# Side Chains at Work Between a Nanobody and a DUF4878 Domain Protein

## The starting complex

The target is a DUF4878 domain-containing protein from Neisseriaceae. The binder is a nanobody, a single antibody domain that presents three variable loops, CDR1 to CDR3. Numbering runs sequentially along each chain shown, not by an antibody scheme.

Target sequence: MKKWICLLPLVSLLTACGGEPSNSDIKGALAKTLAAQMNIYSTADQMTGGDTNLSEIAEKIQSNLSVSKAGSCVKADTEGKRFECPISYEIGEYEINGMKVPANTGSTTIVLVRTDSGWAAY

Starting nanobody sequence: QVKLEESGGGLVQAGGSLRLSCAASGSINFNYVFGWFRQAPGKEREFVADINWFFGFTYYADSVKGRFTIYRDNYKNTVYLQMNSLKPEDTAVYYCNARDVATGDNYWGQGTQVTVSS

Predicted structure:
């Protein structure tokens, strides 16, 4: 008897789940926001001599960030590109320059907007 | 929609310490940056420090690096400025600021006086 081999589309299950952003989409959008905000400080720091460890701080935050939906996102437009998402998050404890930064947890609602380059958080 | 109330200012001798508090009320969201500015008599308001509310990273003016520490308490919706090794040139009215980086809206407290005697 020949074995049956099923090929599943790589992306279809996650994108078919109601069109709202996944936890992975939300984490990716937050990482982009973090990078954008750090670029503002990196530009100013380079102009003043560059003595701040901004890239290391960003890497530590990003690798210690956990985020998940705290409930279903609410569609906020007719086109299905804008969602209000309740989230729970943690930025776990990390160390930078020998100093401990304590863990920070909380919950909030963020706006996720689908763009040509993926999801953006507001 | 965000209201800010500063406290903790006062008179202190050079080399001393103070902790300023800024209690925020209203809807604080993911997009806020909180900070401290100060204004001495006859001078323009100048940046002291800020903290990203959600991510927690901080930035300091060169004049206060190593002496001042900004931090937040999400439970109390409060931002603090620990000021150590105070100098007479730190004398100013200190203002808490909240900035929504998505909308550009700015909110200011009414200020708290810090006086450092020589």
């Amino acid at each position: 008897m020949k074995k049956w081999i099923c090929l599943l589309p790589l992306v279809s299950l996650l994108t078919a789940c109601g069109g709202e952003p996944s936890n992975s989409d939300i984490k990716g959008a937050l990482a982009k926001t973090l990078a954008a905000q750090m670029n503002i400080y990196s530009t100013a720091d380079q102009m003043t001599g560059g003595d701040t460890n901004l890239s290391e701080i960003a890497e530590k935050i990003q690798s210690n960030l956990s985020v998940s939906k705290a409930g279903s996102c609410v569609k906020a437009d007719t086109e299905g590109k804008r969602f209000e998402c309740p989230i729970s998050y943690e930025i776990g404890e990390y160390e930078i320059n020998g100093m401990k930064v304590p863990a920070n947890t909380g919950s909030t609602t963020i706006v996720l907007v689908r763009t040509d380059s993926g999801w953006a958080a507001y | 929609q965000v209201k800010l109330e500063e406290s903790g200012g006062g008179l202190v001798q050079a080399g001393g310490s103070l902790r300023l508090s800024c209690a925020a009320s209203g809807s604080i969201n993911f997009n806020y940056v909180f900070g401290w500015f100060r204004q001495a008599p006859g001078k323009e308001r100048e940046f002291v420090a800020d903290i990203n509310w959600f991510f927690g990273f901080t930035y300091y003016a060169d004049s206060v690096k190593g002496r001042f520490t900004i931090y937040r308490d999400n439970y109390k919706n409060t931002v603090y400025l620990q000021m150590n090794s105070l100098k007479p040139e730190d004398t100013a009215v200190y203002y808490c600021n909240a900035r929504d980086v998505a909308t550009g809206d700015n909110y200011w407290g009414q200020g708290t006086q810090v006086t450092v005697s020589s």

The structures are predicted, and so is every effect on binding, which is judged from how a structure prediction model scores the interface; nothing here is measured, and whether any of these designs really binds is unknown.

In the starting model, CDR1 and CDR2 do most of the work. In CDR1, the binder's Phe30 packs against the target's Leu30, Thr33, Ile110, Ala121 and Tyr122, and Asn31 also touches Tyr122. In CDR2, Phe54, Phe55 and Phe57 cover a largely greasy surface that includes the target's Leu30, Leu34, Ile61, Ile87 and Tyr89. Polar contacts surround them: Asp50 hydrogen-bonds to the target's Tyr41, Asn52 to Gln37, and the framework residue Lys65 forms a salt bridge with Asp51.

## The CDR2 aromatics and the heart of CDR1

The first candidate is D50V/F54L, both changes in CDR2. Once D50V/F54L is introduced, the binder becomes a much weaker binder, by the model's prediction. Asp50 had hydrogen-bonded to and packed on the target's Tyr41, while Phe54 lay against Leu30, Ile87, Tyr89 and Thr108. The variant has no well-defined placement, so its new contacts cannot be read. Valine's side chain cannot hydrogen-bond, which may be part of the cost, but the two changes are not separated. The parent sequence stays as it was.

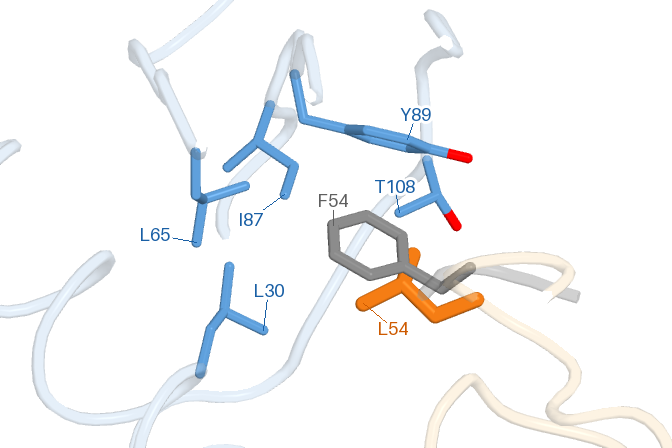
Close-up of F54L with target residues Leu30, Leu65, Ile87, Tyr89 and Thr108; the old side chain is gray, the new one orange and the target blue. Dashes in these pictures mark polar contacts in a single prediction; the description keeps to bonds found in a majority of the models.

Next comes F30H/F54P/F57W, which alters one aromatic in CDR1 and two in CDR2. For F30H/F54P/F57W, the model expects binding to fall by a large margin. Besides the Phe30 and Phe54 contacts already described, Phe57 had packed on the target's Leu34, Gln37, Met38, Tyr41 and Ile61. Again the prediction settles on no clear pose. Histidine and proline both give up phenylalanine's greasy ring, a plausible loss on this surface, though no single change can be blamed.

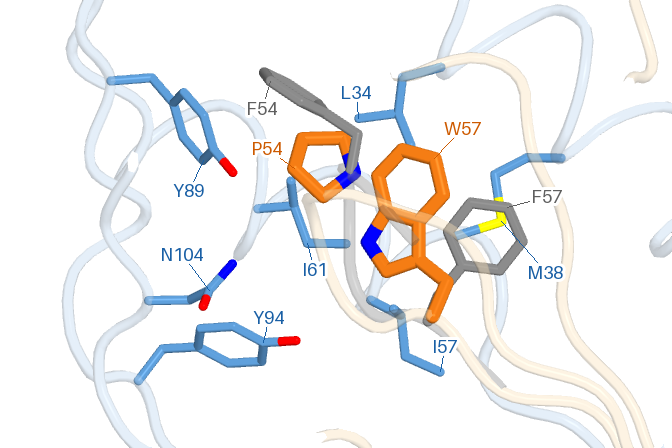
Close-up of F57W and F54P, laid onto the earlier design's pose, with target residues Leu34, Met38, Ile57, Ile61, Tyr89, Tyr94 and Asn104.

The F30V/V33I candidate reshapes the middle of CDR1. The complex between the target and the F30V/V33I variant is predicted to bind more tightly than the running best. Val30 gives up Thr33 but still packs on the target's Leu30, Ile110, Ala121 and Tyr122, and its backbone now hydrogen-bonds to Gln37. At position 33, valine only grazed Tyr41, whereas isoleucine packs on both Gln37 and Tyr41. Nearby, the binder's Asn31 exchanges its packing on Tyr122 for a side-chain hydrogen bond to the backbone of Ala121. Isoleucine's extra bulk may help, but the pair shares the credit. Both changes enter the parent sequence.

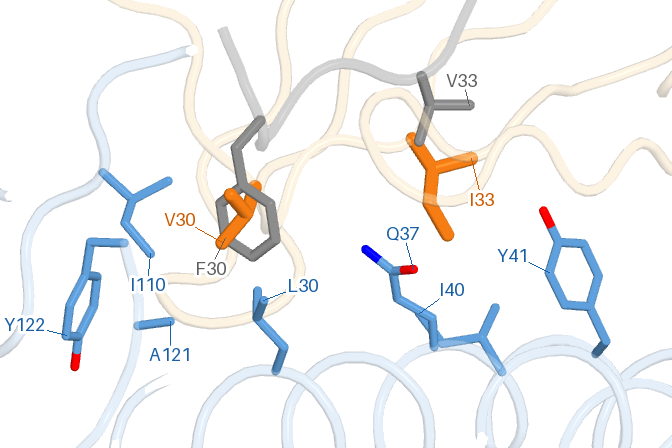
Close-up of F30V and V33I with target residues Leu30, Gln37, Ile40, Tyr41, Ile110, Ala121 and Tyr122.

## The CDR1 tip and the CDR3 side

N31R/D105E places one change in CDR1 and one in CDR3. On the matter of N31R/D105E, binding suffers badly in the prediction. Arg31 loses the side-chain hydrogen bond that Asn31 made to the backbone of the target's Ala121; it packs on Tyr122 instead, and its own backbone hydrogen-bonds to Gln37. Farther off, the binder's Tyr59 lets go of the target's Asp45. Position 105 has no steady target contact before or after. Arginine's size and charge may suit this spot poorly, though the pairing leaves that open.

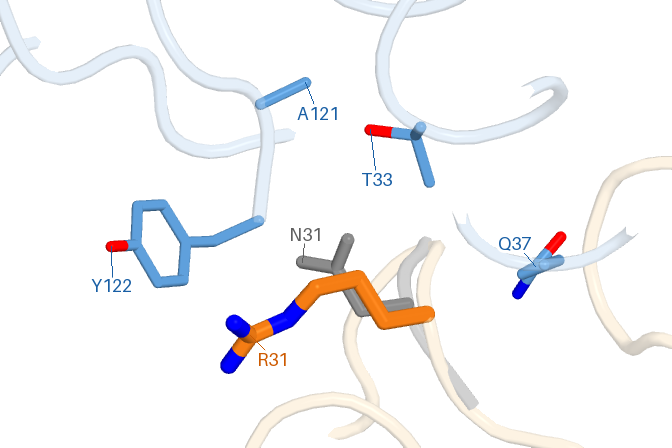
Close-up of N31R with target residues Thr33, Gln37, Ala121 and Tyr122.

F54L/V101M returns to leucine at position 54 and adds a change in CDR3. Once F54L/V101M is introduced, the binder becomes a weaker binder, according to the model. Leu54 keeps the target's Leu30 and Tyr89 but loses Ile87. Met101 keeps Ile40 but loses Gln37, which Val101 had also touched. Leucine is smaller than phenylalanine and has no aromatic ring, which may explain the thinner packing at 54; how much each change costs is unresolved.

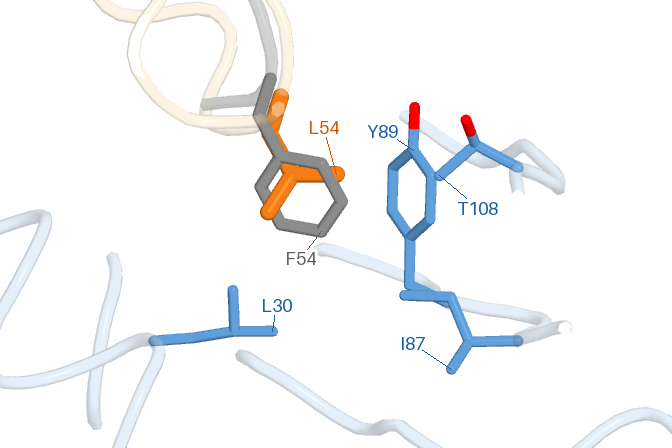
Close-up of F54L with target residues Leu30, Ile87, Tyr89 and Thr108.

V30Y/R99F puts a ring at the center of CDR1 and another in CDR3. For V30Y/R99F, the model expects binding to fall sharply. Val30 had packed on the target's Leu30, Ile110, Ala121 and Tyr122, while Arg99 merely grazed Ile40. The variant yields no dependable pose. Since Phe30 could pack here in the starting design, a ring alone is a poor explanation; tyrosine's polar hydroxyl may be the less welcome part.

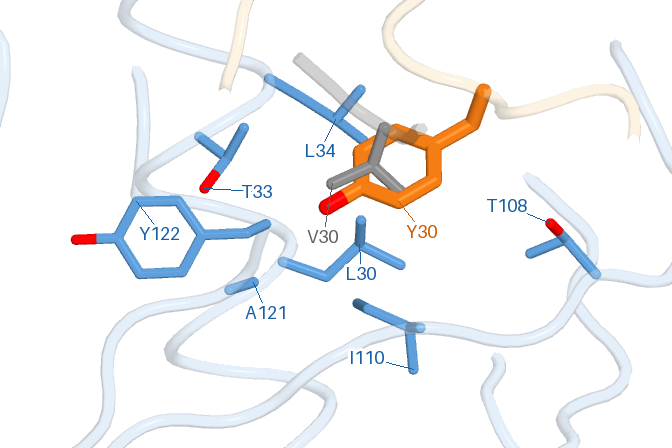
Close-up of V30Y with target residues Leu30, Thr33, Leu34, Thr108, Ile110, Ala121 and Tyr122.

N31Q/Y32L/D105V changes two neighbors in CDR1 and one residue in CDR3. The complex between the target and the N31Q/Y32L/D105V variant is predicted to bind less tightly than the running best. Yet Gln31 keeps the hydrogen bond to the backbone of the target's Ala121, adds one to Thr33 and packs on Tyr122. Residue 32 grazes Gln37 either way, and residue 105 still makes no steady contact. These contacts do not explain the drop.

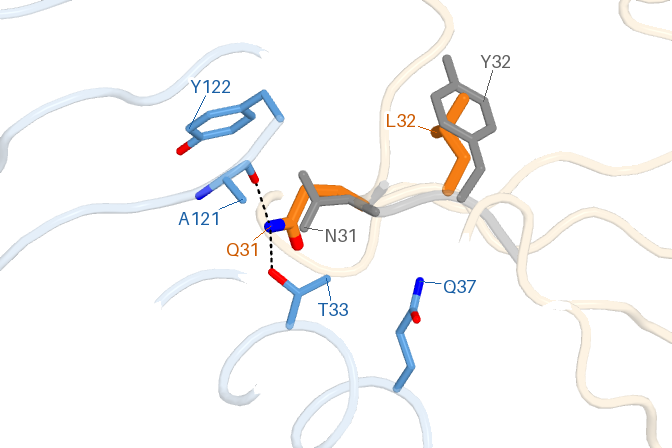
Close-up of N31Q and Y32L with target residues Thr33, Gln37, Ala121 and Tyr122.

## Position 54 and its surroundings

F54H/V101A pairs a CDR2 change with one in CDR3. On the matter of F54H/V101A, predicted binding suffers heavily. Phe54 had packed on the target's Leu30, Ile87 and Tyr89, and Val101 on Gln37 and Ile40. No trustworthy pose replaces those contacts. Histidine keeps a ring but makes it more polar, a likely mismatch with greasy neighbors, although the smaller Ala101 may contribute too.

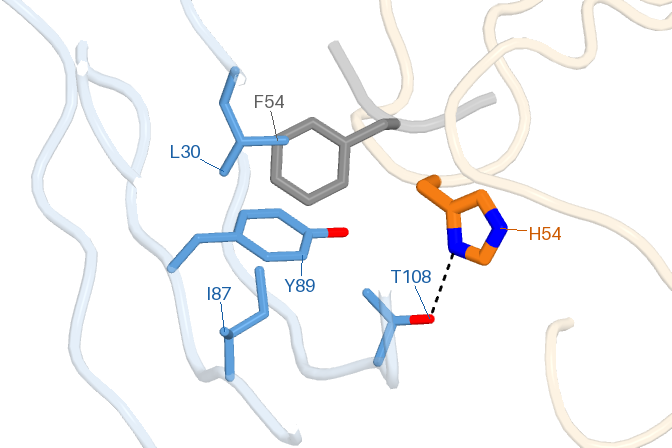
Close-up of F54H with target residues Leu30, Ile87, Tyr89 and Thr108.

N29H/V30T alters two adjacent CDR1 residues. Once N29H/V30T is introduced, the binder becomes a far weaker binder, in the model's estimate. His29 packs on the target's Tyr122, just as Asn29 did. Thr30 holds on to Leu30, Ile110 and the backbone hydrogen bond to Gln37, but loses Ala121 and Tyr122. The binder's Ile33 also loses its packing on Gln37. Threonine is close to valine in size but more polar, which may weaken the greasy contact here.

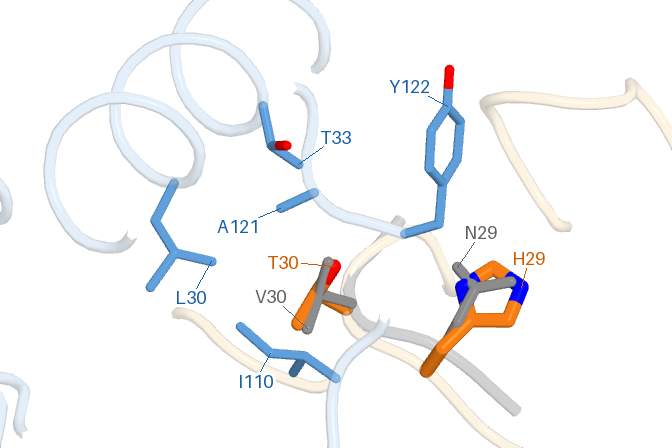
Close-up of V30T and N29H with target residues Leu30, Thr33, Ile110, Ala121 and Tyr122.

Y32F/F54M touches CDR1 and CDR2. For Y32F/F54M, the model expects binding to fall. Phe32 grazes the target's Gln37, as Tyr32 did. Met54 retains Leu30 and Tyr89 but loses Ile87, the same loss seen with leucine. Methionine is greasy but not aromatic, so the missing ring is a reasonable suspect. Elsewhere, Ile33 loses Gln37 and Tyr59 loses Asp45.

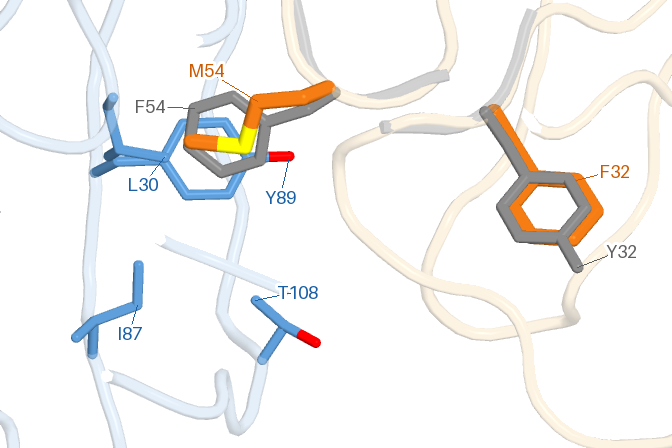
Close-up of F54M and Y32F with target residues Leu30, Ile87, Tyr89 and Thr108.

D50W/F54H/F55Y makes three changes in CDR2. The complex between the target and the D50W/F54H/F55Y variant is predicted to bind much less tightly than the running best. In the parent sequence, Asp50 hydrogen-bonds to the target's Tyr41, and Phe55 packs on Leu30, Thr33, Leu34, Gln37, Ile61 and Ile91. The variant's pose is too uncertain to interpret. Histidine and tyrosine both bring polarity to a greasy surface, which may hurt, but the three effects cannot be disentangled.

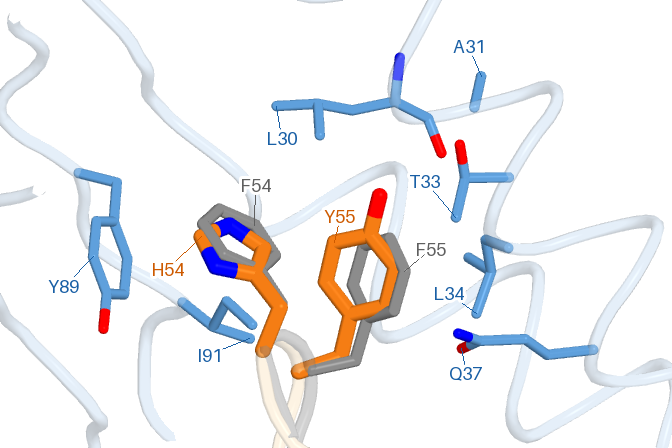
Close-up of F55Y and F54H, laid onto the earlier design's pose, with target residues Leu30, Ala31, Thr33, Leu34, Gln37, Tyr89 and Ile91.

## Positions 52 and 55, and the CDR1 tip again

N52I is a single change in CDR2. On the matter of N52I, binding improves in the prediction. Asn52 had hydrogen-bonded to the target's Gln37; Ile52 gives that up and packs on Gln37 and Tyr41 instead. The binder's Phe57 also gains the target's Leu54, while Ile33 loses Gln37. Greasy packing may more than repay the lost hydrogen bond. The change stands alone, so the predicted gain belongs to it, and Ile52 joins the parent sequence.

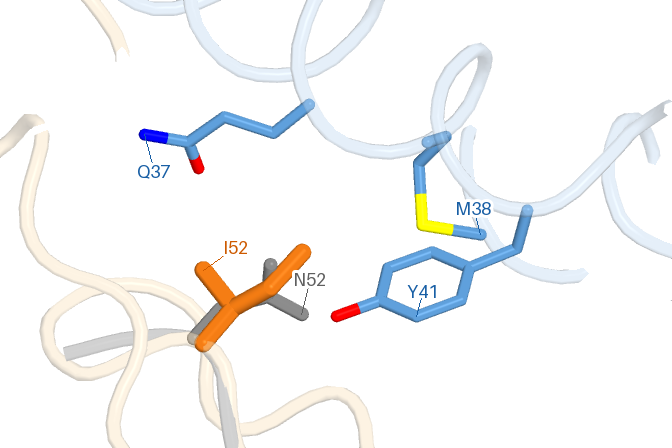
Close-up of N52I with target residues Gln37, Met38 and Tyr41.

F55L is another single CDR2 change. Once F55L is introduced, the binder becomes a much weaker binder, the model predicts. Phe55 had packed on the target's Leu30, Thr33, Leu34, Gln37 and Ile61. Leu55 keeps only Leu34 from that set, picking up Leu65, Ile91 and a backbone hydrogen bond to Asn104. Leucine is greasy too, so the loss probably reflects the smaller side chain and missing ring.

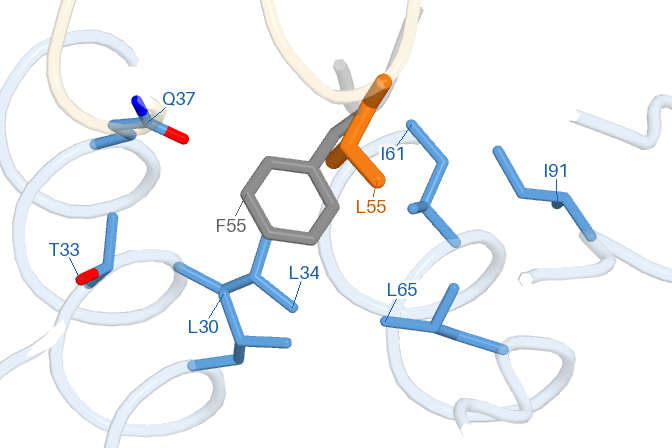
Close-up of F55L with target residues Leu30, Thr33, Leu34, Gln37, Ile61, Leu65 and Ile91.

N31Q/Y32L/I52S combines two CDR1 changes with one in CDR2. For N31Q/Y32L/I52S, the model expects binding to rise. Asn31 had only brushed the target here. Gln31 packs on Thr33 and Tyr122, its side chain hydrogen-bonds to Thr33 and to the backbone of Ala121, and its own backbone hydrogen-bonds to Gln37. Leu32 just grazes Gln37. Ser52 trades isoleucine's packing on Gln37 and Tyr41 for a hydrogen bond to Gln37, and the binder's Ile33 packs on Gln37 once more. Glutamine's greater length may help it reach these partners, but the gain belongs to the trio. All three changes are carried forward.

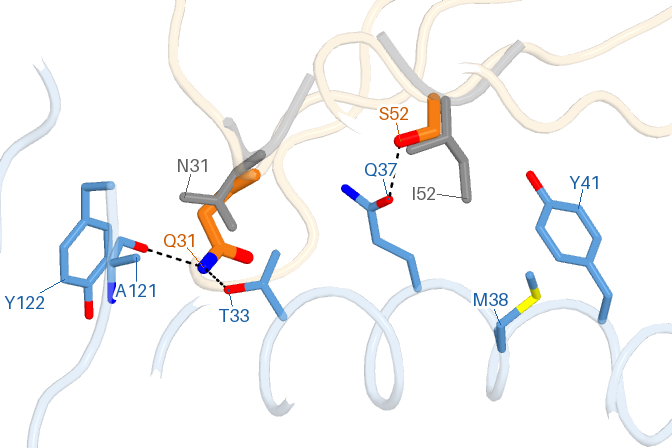
Close-up of N31Q and I52S with target residues Thr33, Gln37, Met38, Tyr41, Ala121 and Tyr122.

## CDR1 and the flanks of CDR2

N29Y changes one residue near the start of CDR1. The complex between the target and the N29Y variant is predicted to bind less tightly than the running best. Both Asn29 and Tyr29 pack on the target's Tyr122, and the binder's Val30 even gains Ile110. The contacts offer no explanation for the decline.

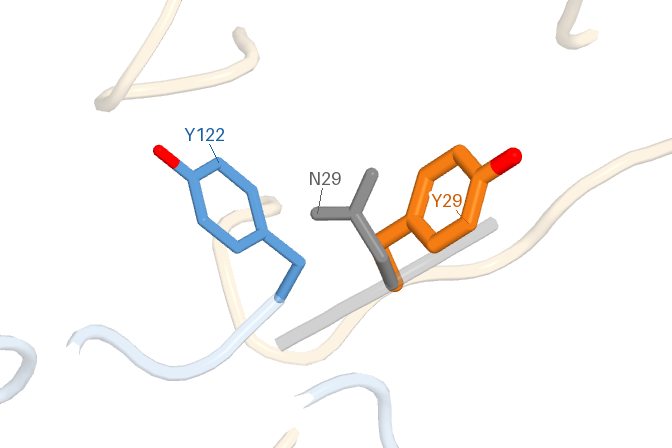
Close-up of N29Y with target residue Tyr122.

Q31M/I33L exchanges two CDR1 side chains. On the matter of Q31M/I33L, predicted binding suffers. Met31 still packs on the target's Thr33 and Tyr122 and keeps its backbone hydrogen bond to Gln37, but both side-chain hydrogen bonds disappear. Leu33 keeps Gln37 and swaps Tyr41 for Ile40. Methionine lacks glutamine's polar amide, which may account for some of the loss; leucine's share is unknown.

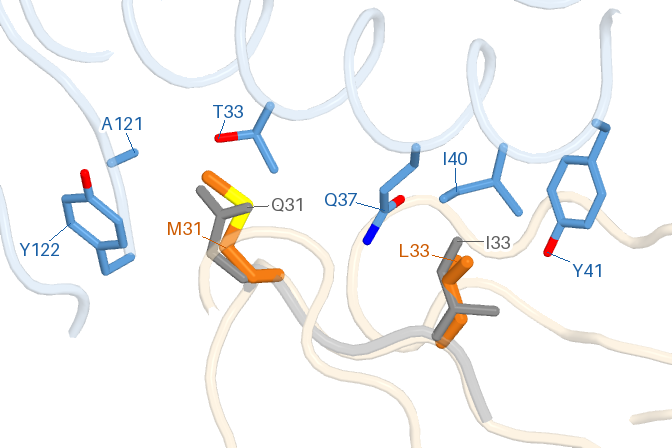
Close-up of Q31M and I33L with target residues Thr33, Gln37, Ile40, Tyr41, Ala121 and Tyr122.

L32Y/S52R changes one residue in each of CDR1 and CDR2. Once L32Y/S52R is introduced, the binder becomes a far weaker binder, by prediction. Arg52 hydrogen-bonds to the backbone of the target's Gln37 and packs on Gln37 and Tyr41, so it gains local contact. Around it, however, Ile33 loses Tyr41, Phe55 loses Ile61 and Phe57 loses Leu34. Arginine's bulk and charge may disturb these neighbors; Tyr32 merely grazes Gln37, as Leu32 did.

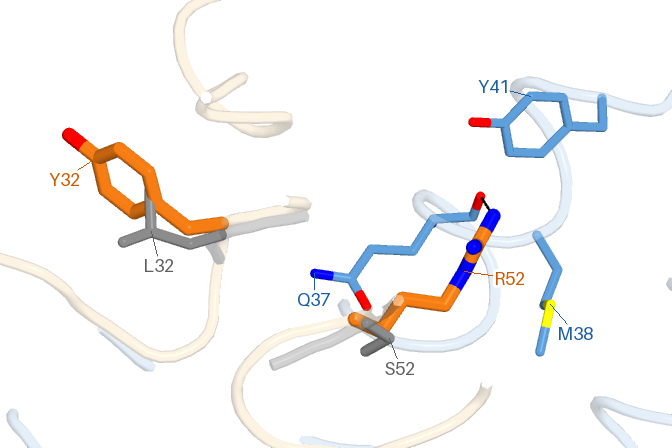
Close-up of S52R and L32Y with target residues Gln37, Met38 and Tyr41.

L32P/Y59M again spans CDR1 and CDR2. For L32P/Y59M, the model expects binding to fall steeply. Leu32 had grazed the target's Gln37, and Tyr59 had packed on Tyr41 and the target's Leu54. The variant has no reliable pose. Methionine lacks tyrosine's aromatic ring, a possible cost, but proline at 32 may matter as much.

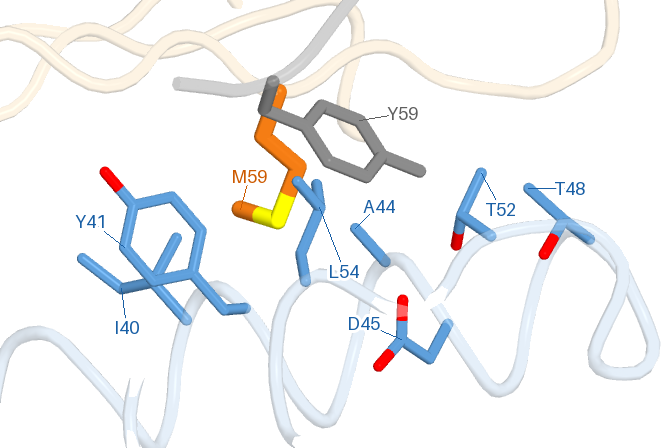
Close-up of Y59M with target residues Ile40, Tyr41, Ala44, Asp45, Thr48, Thr52 and Leu54.

The best design overall is therefore the parent sequence that came out of N31Q/Y32L/I52S. Relative to the start it carries F30V/N31Q/Y32L/V33I/N52S, and it is predicted to bind far more tightly, with a confident modelled interface.

Final nanobody sequence: QVKLEESGGGLVQAGGSLRLSCAASGSINVQLIFGWFRQAPGKEREFVADISWFFGFTYYADSVKGRFTIYRDNYKNTVYLQMNSLKPEDTAVYYCNARDVATGDNYWGQGTQVTVSS

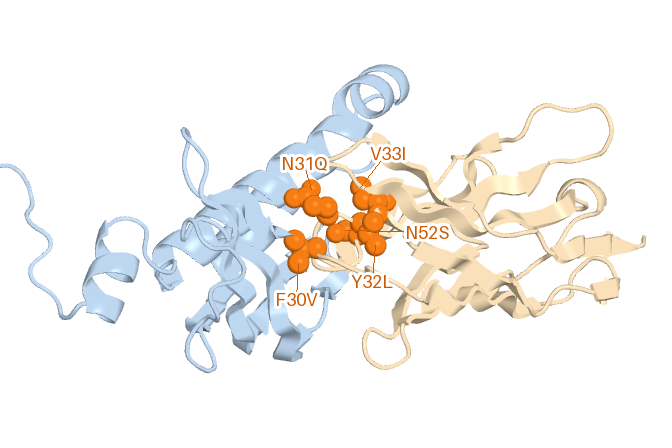
The whole final complex, with the target pale blue, the binder pale orange, and the side chains that differ from the start shown as orange spheres.

## What this target wants from a binder

The predictions favor a greasy, aromatic CDR2 against the target's Leu30, Leu34, Ile61, Ile87 and Tyr89. The clearest case is position 55, where leucine alone costs a great deal. Phenylalanine also looks best at 54: leucine, methionine, histidine and proline all accompany predicted losses, though always alongside other changes. Evidence for Phe57 is thinner, resting on one triple change.

In CDR1, the predictions favor compact, greasy side chains at 30 and 33, where valine and isoleucine arrived together. Tyrosine, histidine or threonine at 30, and leucine at 33, appear only in weaker combinations. Position 31 seems to suit glutamine, which can hydrogen-bond to Thr33 and the backbone of Ala121, but its benefit is never isolated, and one combination containing it fared worse. Arginine and methionine there also accompany losses. Asn29 is best left alone, since tyrosine weakens predicted binding by itself.

Facing Gln37 and Tyr41, position 52 accepts either greasy packing or a small polar group; isoleucine helps on its own, serine works within a winning trio, and arginine is better avoided. Keeping Asp50 and Tyr59 against Tyr41, and Val101 near Gln37 and Ile40, is the cautious choice, because every replacement tried came with a predicted loss, if never alone. Above all, a new contact is no guarantee: Arg52 gained several, and its variant was still predicted to bind far less tightly.